The target, a bacterial BrnT family toxin: MEIFEGIDGFQWDVSNIEKNHLKHDVLSSECEEIFFNNPLLVFEDIKHSHHEARYYVLGKTNNNRSLFVVFAVRNKLIRVISARDMSKKERSIYETEAKKNTDV

The starting design, an 85-residue minibinder: QVARRYVIEELGEYAFRILANMFKKAVRERDLASARRVFYDYPQFFSPEFQELEERLIEALARRDDDEIERLLREYEELLREESR

Computed backbone of the complex, before any changes:
């Protein structure tokens, strides 16, 4: 199932733009970039999905920066809730899953 | 804790739709920086016909030529409707 079916873009406002930039040095543009670079690993977060679906994402920016991003879908838009660099464990998970899907 | 995992290798169809909407929004908001970012950072998702219109819109935005912006944006939206068929 493609979780991006019907998605029209991103939702940004002052609170989520500045929060991620100031806290983790991640630009809103970097958060967007990971959705346009393959592979992209998406995990549905059941623990936080009581009122709206929330997702974790592991992906790469255009400059190969490894990001962990939490987002929800609101009104057909991706709203980034938080974004930061991947941890060592998350990078390992990402690299392992990327290898499974690489033609050899 | 995690119910479902997805590995997404092919983004083409969804990437084009999202990026075209981002470009339209940037134009509507007169956000030249965002329009340029879509055009220069993601050209692989757009056909040459879309790229030509995007470049003309960026030039019109830079000149603040509102009549040309609105005319070209209507042309862009029509091209999008044709692509959806």
């Amino acid at each position: 199932m493609e979780i991006f079916e019907g998605i029209d873009g991103f939702q940004w406002d002052v609170s989520n733009i500045e929060k991620n930039h100031l806290k983790h040095d991640v630009l809103s543009s970097e958060c967007e970039e990971i959705f346009f670079n393959n592979p992209l690993l998406v995990f549905e977060d059941i623990k936080h999905s009581h009122h709206e679906a929330r997702y974790y994402v592991l992906g790469k920016t255009n400059n190969n920066r490894s990001l962990f991003v939490v987002f929800a879908v609101r009104n057909k838009l991706i709203r980034v809730i938080s974004a930061r660099d991947m941890s060592k464990k998350e990078r390992s998970i990402y690299e392992t899953e990327a290898k499974k899907n690489t033609d050899v | 804790q995690v119910a479902r995992r997805y590995v997404i290798e092919e983004l083409g169809e969804y990437a084009f739709r999202i990026l075209a909407n981002m470009f339209k929004k940037a134009v509507r908001e007169r956000d030249l920086a965002s329009a340029r970012r879509v055009f220069y950072d993601y050209p692989q998702f757009f056909s040459p016909e879309f790229q030509e219109l995007e470049e003309r819109l960026i030039e019109a935005l830079a000149r603040r030529d509102d009549d040309e912006i609105e005319r070209l944006l209507r042309e862009y939206e029509e091209l999008l409707r044709e692509e959806s068929r």

The site combines a target strand, Leu40 to Glu44, with a hydrophobic patch around Phe4, Ile7, Phe10 and Phe36, flanked by acidic Glu32 and Glu33. The starting binder pairs a short strand with the target's, lays its first helix over the patch and reaches the acidic flank with its second. All structures and changes in binding here come from computation, not measurement.

Round 1. Does V2P/R5V confer improved recognition of the target?

Prediction: Yes, recognition improves, making this the current lead. Binder Val5 keeps the arginine's contact with target Phe43 but gives up its salt bridge to Glu97. Binder position 2 now brushes target Ile46 instead of Glu44, and binder Tyr42 gains a hydrogen bond to target Asn62. Neither mutation can be credited alone.

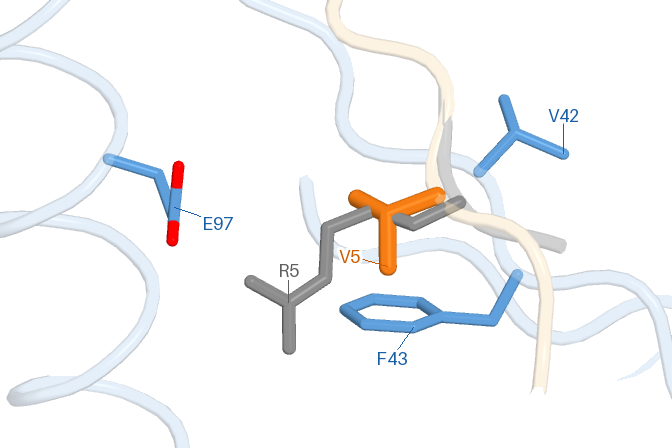
R5V near target Val42, Phe43 and Glu97, with the old side chain gray, the new orange and target residues blue. Each close-up shows one of several predicted models, with close polar atoms joined by dashes; only those that persist from model to model count as bonds in the text.

Round 2. Does the Y6S/Y14M variant lose or gain affinity relative to the current lead?

Prediction: It loses affinity and is dropped. Binder Ser6 keeps the backbone bond to target Val42 but lacks the tyrosine's packing against Met1, Ile3 and Val42 and its hydrogen bond to Glu44. Binder Met14 retains target Phe4 and adds Phe35, so position 6 seems the likelier cause.

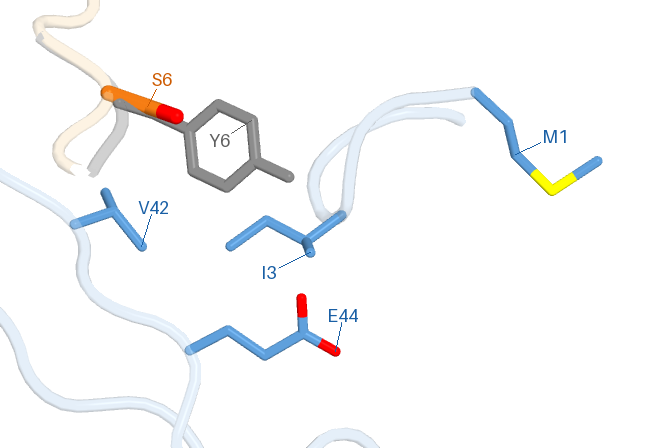
Y6S with target Met1, Ile3, Val42 and Glu44.

Round 3. In what direction, if any, would L11M move binding?

Prediction: It stays about level, and the lead stands. Binder Leu11 rests against target Phe36, Asn37 and Asn38, whereas methionine only grazes Phe35, Asn38 and Leu40. The looser contact carries no evident cost.

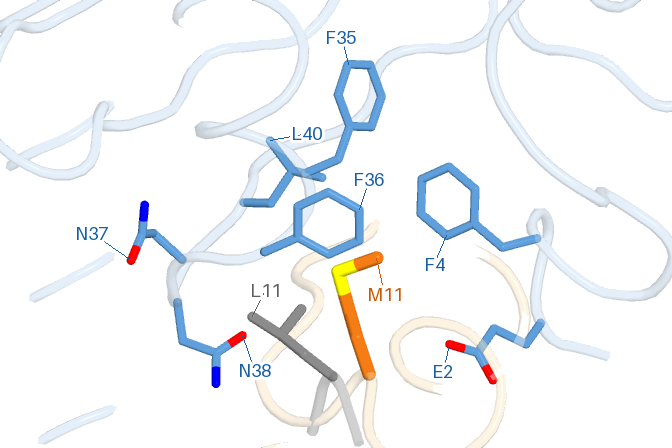
L11M among target Phe35, Phe36, Asn37, Asn38 and Leu40.

Round 4. Does I8L/R37Y improve recognition?

Prediction: No, recognition worsens greatly, and the pair is discarded. Binder position 8 loses its packing against target Phe4 and its backbone bond to Leu40, while binder Tyr37 cannot replace the arginine's salt bridge to target Glu32. The binder also shifts and its strand pairs differently, so blame is hard to assign.

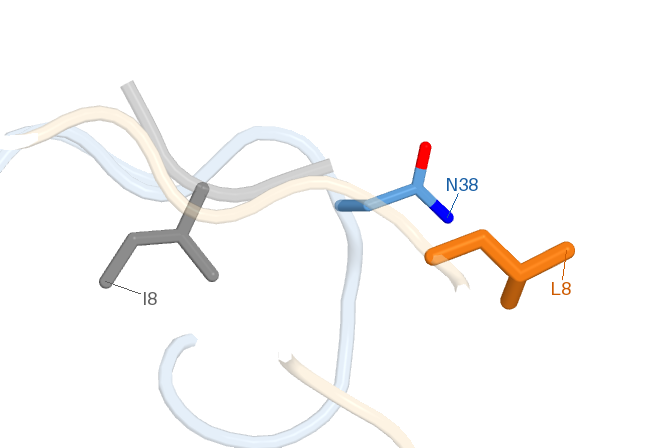
I8L near target Asn38, with the old binder overlaid on the new pose.

Round 5. Does A15F/R17H lose or gain affinity?

Prediction: Neither, so the lead stays. Binder Phe15 extends the alanine's contact with target Phe36 to Phe4 and Phe35. Binder His17 hydrogen-bonds to target Asp8, where arginine bonded to the backbone of Phe4 and Ile7. The pose shifts too, and gains and losses may cancel.

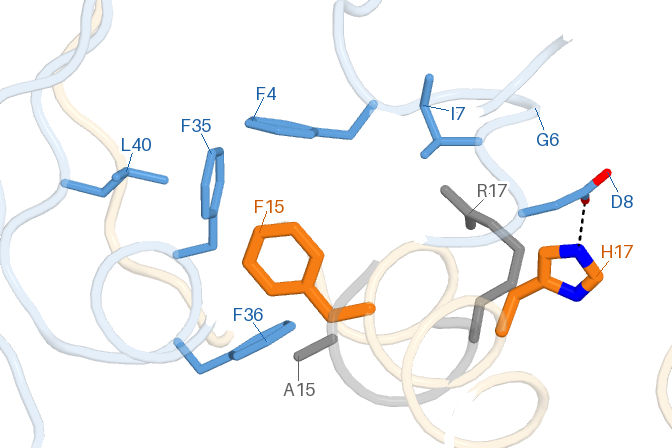
A15F/R17H with target Phe4, Ile7, Asp8, Phe35 and Phe36.

Round 6. Which way, if any, would Q1K/R37Q move binding?

Prediction: Sharply downward, and neither mutation is kept. Binder position 1 loses only a glancing contact with target Lys47. Binder Gln37 forfeits the salt bridge to target Glu32, probably the costlier change, since a positive charge suits this acidic flank.

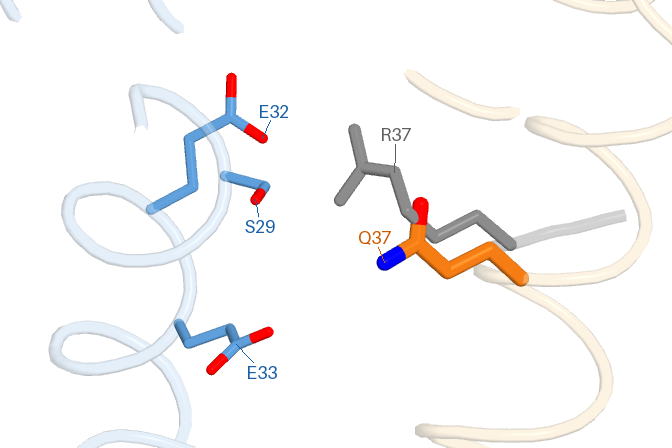
R37Q beside target Ser29, Glu32 and Glu33.

Round 7. Does I8E confer improved recognition?

Prediction: Yes, it improves, and this becomes the current lead. Binder Glu8 merely skims target Asn38, giving up the isoleucine's contacts with Phe4 and Leu40. The strand pairing slides: binder Arg4 leaves target Glu44 and takes over from binder Tyr6 in bonding to target Val42. A similar slide accompanies the loss in round 4, so the contacts do not readily explain this gain.

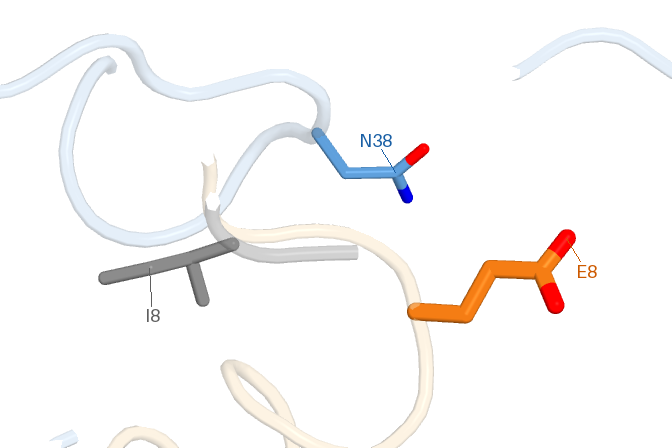
I8E near target Asn38, with the old binder overlaid on the new pose.

Round 8. Does Y42W lose or gain affinity against the current lead?

Prediction: It gains affinity and is carried forward. Binder Trp42 keeps the tyrosine's contact with target Phe36 and also lies against Glu33, suggesting that the larger ring covers this edge of the patch better. Binder Arg37 adds a hydrogen bond to the backbone of target Ser29.

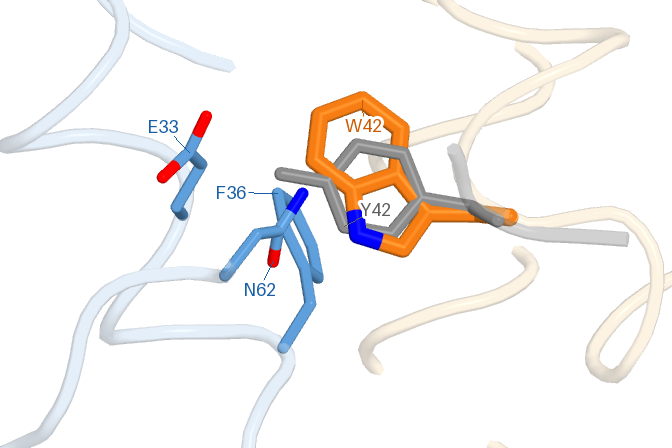
Y42W with target Glu33, Phe36 and Asn62.

Round 9. In what direction, if any, would K25R move binding?

Prediction: Downward, so lysine stays. Binder Lys25 has no lasting target contact, and arginine only just reaches target Phe10. The contacts leave the decline unexplained.

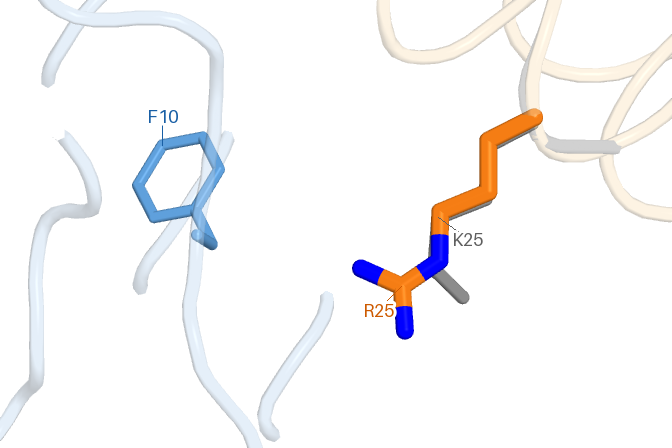
K25R near target Phe10.

Round 10. Does E8P/I18V improve recognition?

Prediction: No, it becomes far worse, and the lead holds. Binder Pro8 sits more firmly against target Asn38, and binder Val18 keeps the isoleucine's target partners, Ile7, Gly9, Phe10 and Phe36. Proline may constrain the backbone, or the smaller valine may fill the patch less well; this pair cannot separate the two.

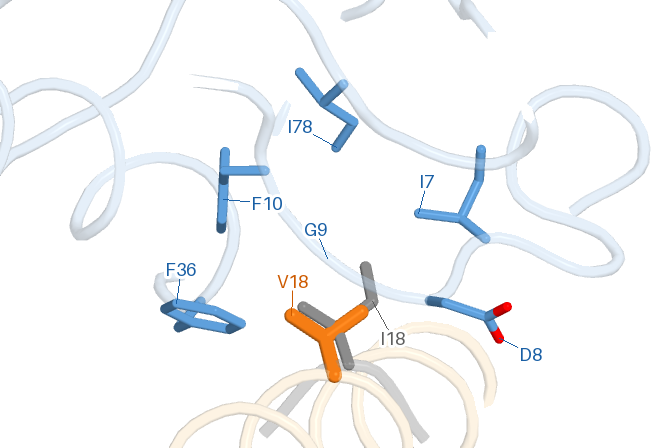
I18V among target Ile7, Gly9, Phe10 and Phe36.

Round 11. Does I18L lose or gain affinity?

Prediction: It loses a great deal and is set aside. Binder Leu18 still meets target Ile7 and Phe36 but no longer Gly9 or Phe10, and binder Asn21 loses its hydrogen bond to the backbone of target Asp8. Leucine and isoleucine are the same size, so the branching pattern appears to matter.

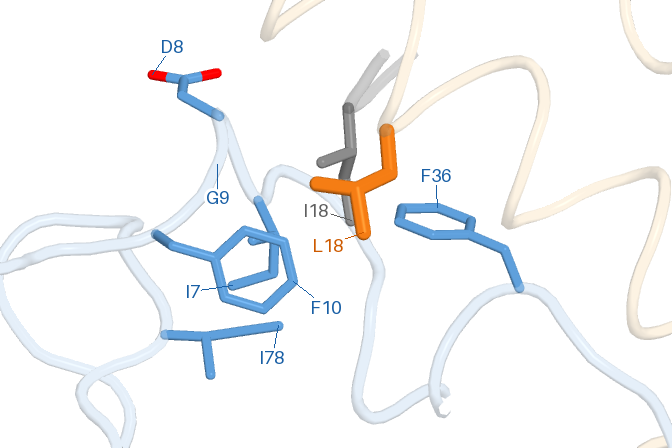
I18L among target Ile7, Asp8, Gly9, Phe10 and Phe36.

Round 12. Which way, if any, would R4K move binding?

Prediction: Neither way, and arginine is retained. Binder Lys4 loses the packing against target Ile3 but keeps the bond to Val42, which uses backbone atoms and so plausibly tolerates the swap.

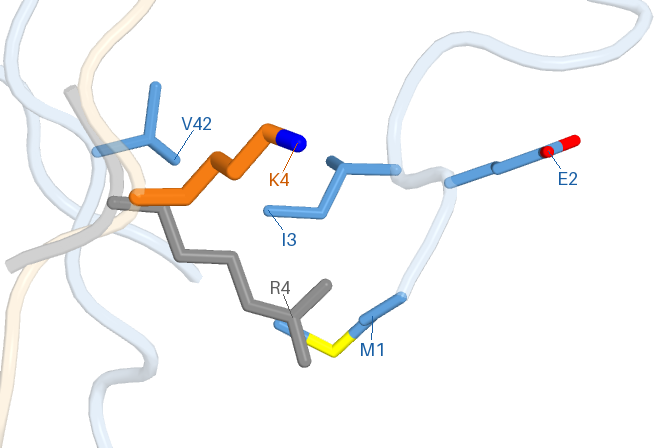
R4K beside target Ile3 and Val42.

Round 13. Does L19Y confer improved recognition?

Prediction: No, recognition worsens severely, and leucine stays. Binder Leu19 rests on target Phe36, whereas the tyrosine variant cannot be reliably placed on the target. A bulkier ring with a polar tip may not fit, though there are no dependable contacts to confirm this.

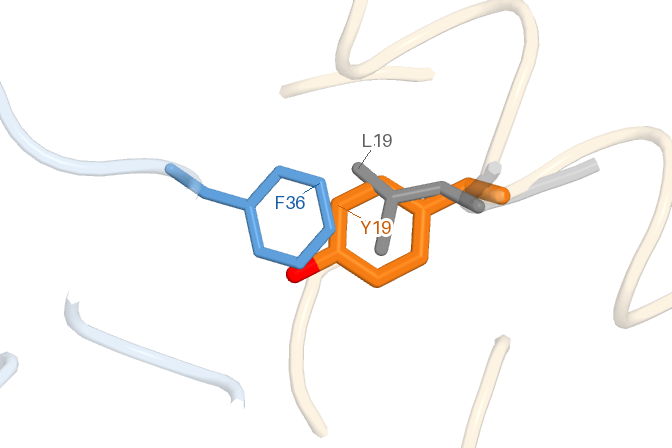
L19Y with target Phe36.

Round 14. Does V7G/L11M lose or gain affinity?

Prediction: It gains affinity and becomes the current lead. Binder Gly7 gives up the valine's contact with target Asn101 and brushes Asn38. Binder Met11 adds target Phe35 and Phe36 to the leucine's Asn37 and Asn38, and binder Asp41 gains a hydrogen bond to target Asn62. L11M alone is neutral in round 3, so the benefit may depend on the flexible glycine or on the intervening changes to the lead.

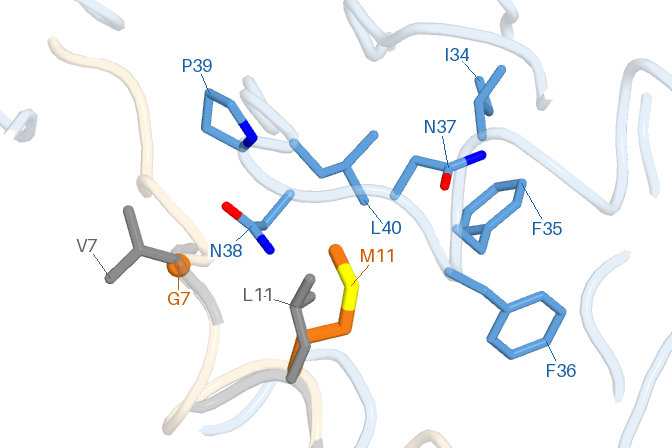
V7G/L11M with target Phe35, Phe36, Asn37 and Asn38.

Round 15. In what direction, if any, would P2A move binding?

Prediction: It stays put, and proline remains. Binder Pro2 grazes target Phe43, and alanine grazes Val42 and Phe43, consistent with a peripheral position.

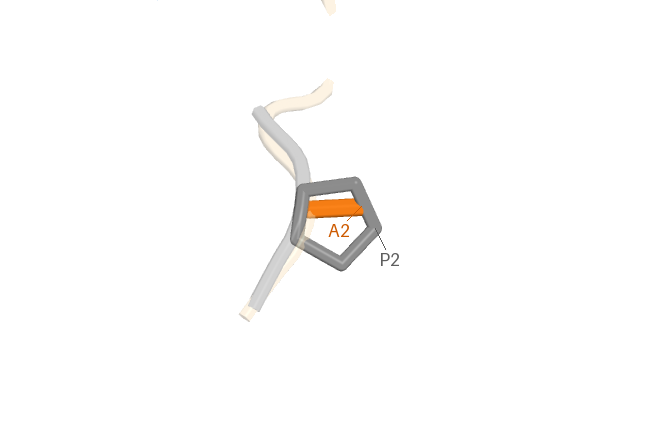
P2A, with no target residue near enough to draw.

Round 16. Does Y14K/R37Y improve recognition?

Prediction: No, it worsens, and the lead is unchanged. Binder Lys14 keeps the contact with target Phe4 and the hydrogen bond to Phe35's backbone, but loses the ring's packing against Phe35. Binder Tyr37 replaces the salt bridge to target Glu32 with a hydrogen bond and lets go of Ser29. Either loss could contribute.

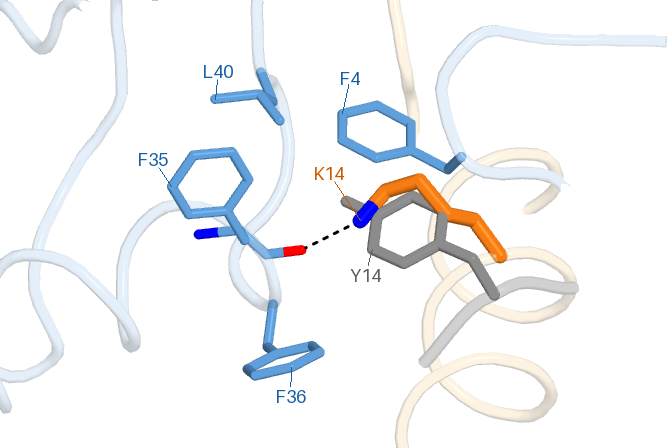
Y14K with target Phe4, Phe35, Phe36 and Leu40.

Round 17. Does R4L lose or gain affinity?

Prediction: Neither, and it is not adopted. Like arginine, binder Leu4 lies against target Ile3 and bonds backbone to backbone with Val42. Charge seems unimportant here.

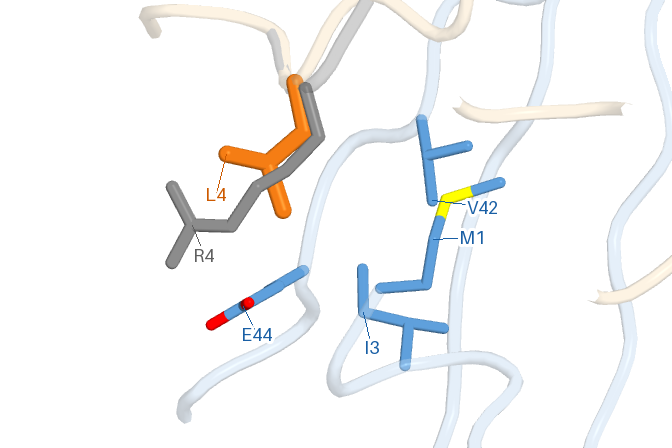
R4L beside target Met1, Ile3, Val42 and Glu44.

The best design overall carries V2P/R5V/V7G/I8E/L11M/Y42W and is predicted to bind far better than the start, with a confidently modelled interface: QPARVYGEEEMGEYAFRILANMFKKAVRERDLASARRVFYDWPQFFSPEFQELEERLIEALARRDDDEIERLLREYEELLREESR

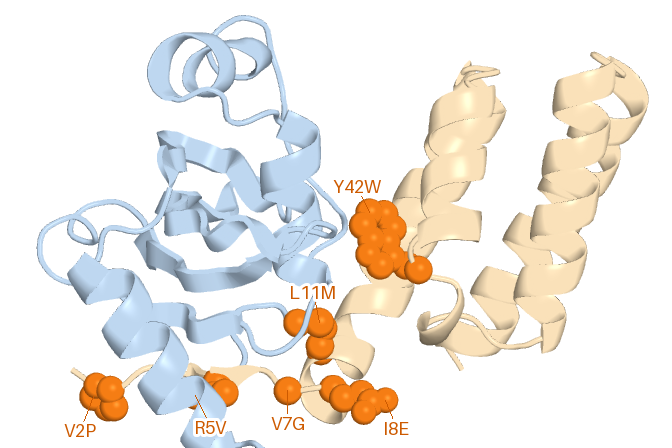
The final complex, with the target pale blue, the binder pale orange and side chains that differ from the start as orange spheres.

The predictions favor a binder that surrounds target Phe36 and its neighbors with well-fitted hydrophobic side chains: isoleucine at binder position 18, leucine at 19, tryptophan at 42 and, alongside Gly7, methionine at 11. They also appear to favor binder Arg37 opposite target Glu32, and tyrosines at binder positions 6 and 14, although these are only ever replaced in double mutants.

Along the target's strand, the favored design pairs binder positions 4 and 6 with target Val42 and Leu40 through the backbone, and carries glutamate rather than isoleucine at binder position 8. Binder positions 2 and 4 tolerate the swaps tried. The predictions argue against reshaping binder Ile18, putting tyrosine at 19 or arginine at 25, and, less certainly, removing the positive charge at 37.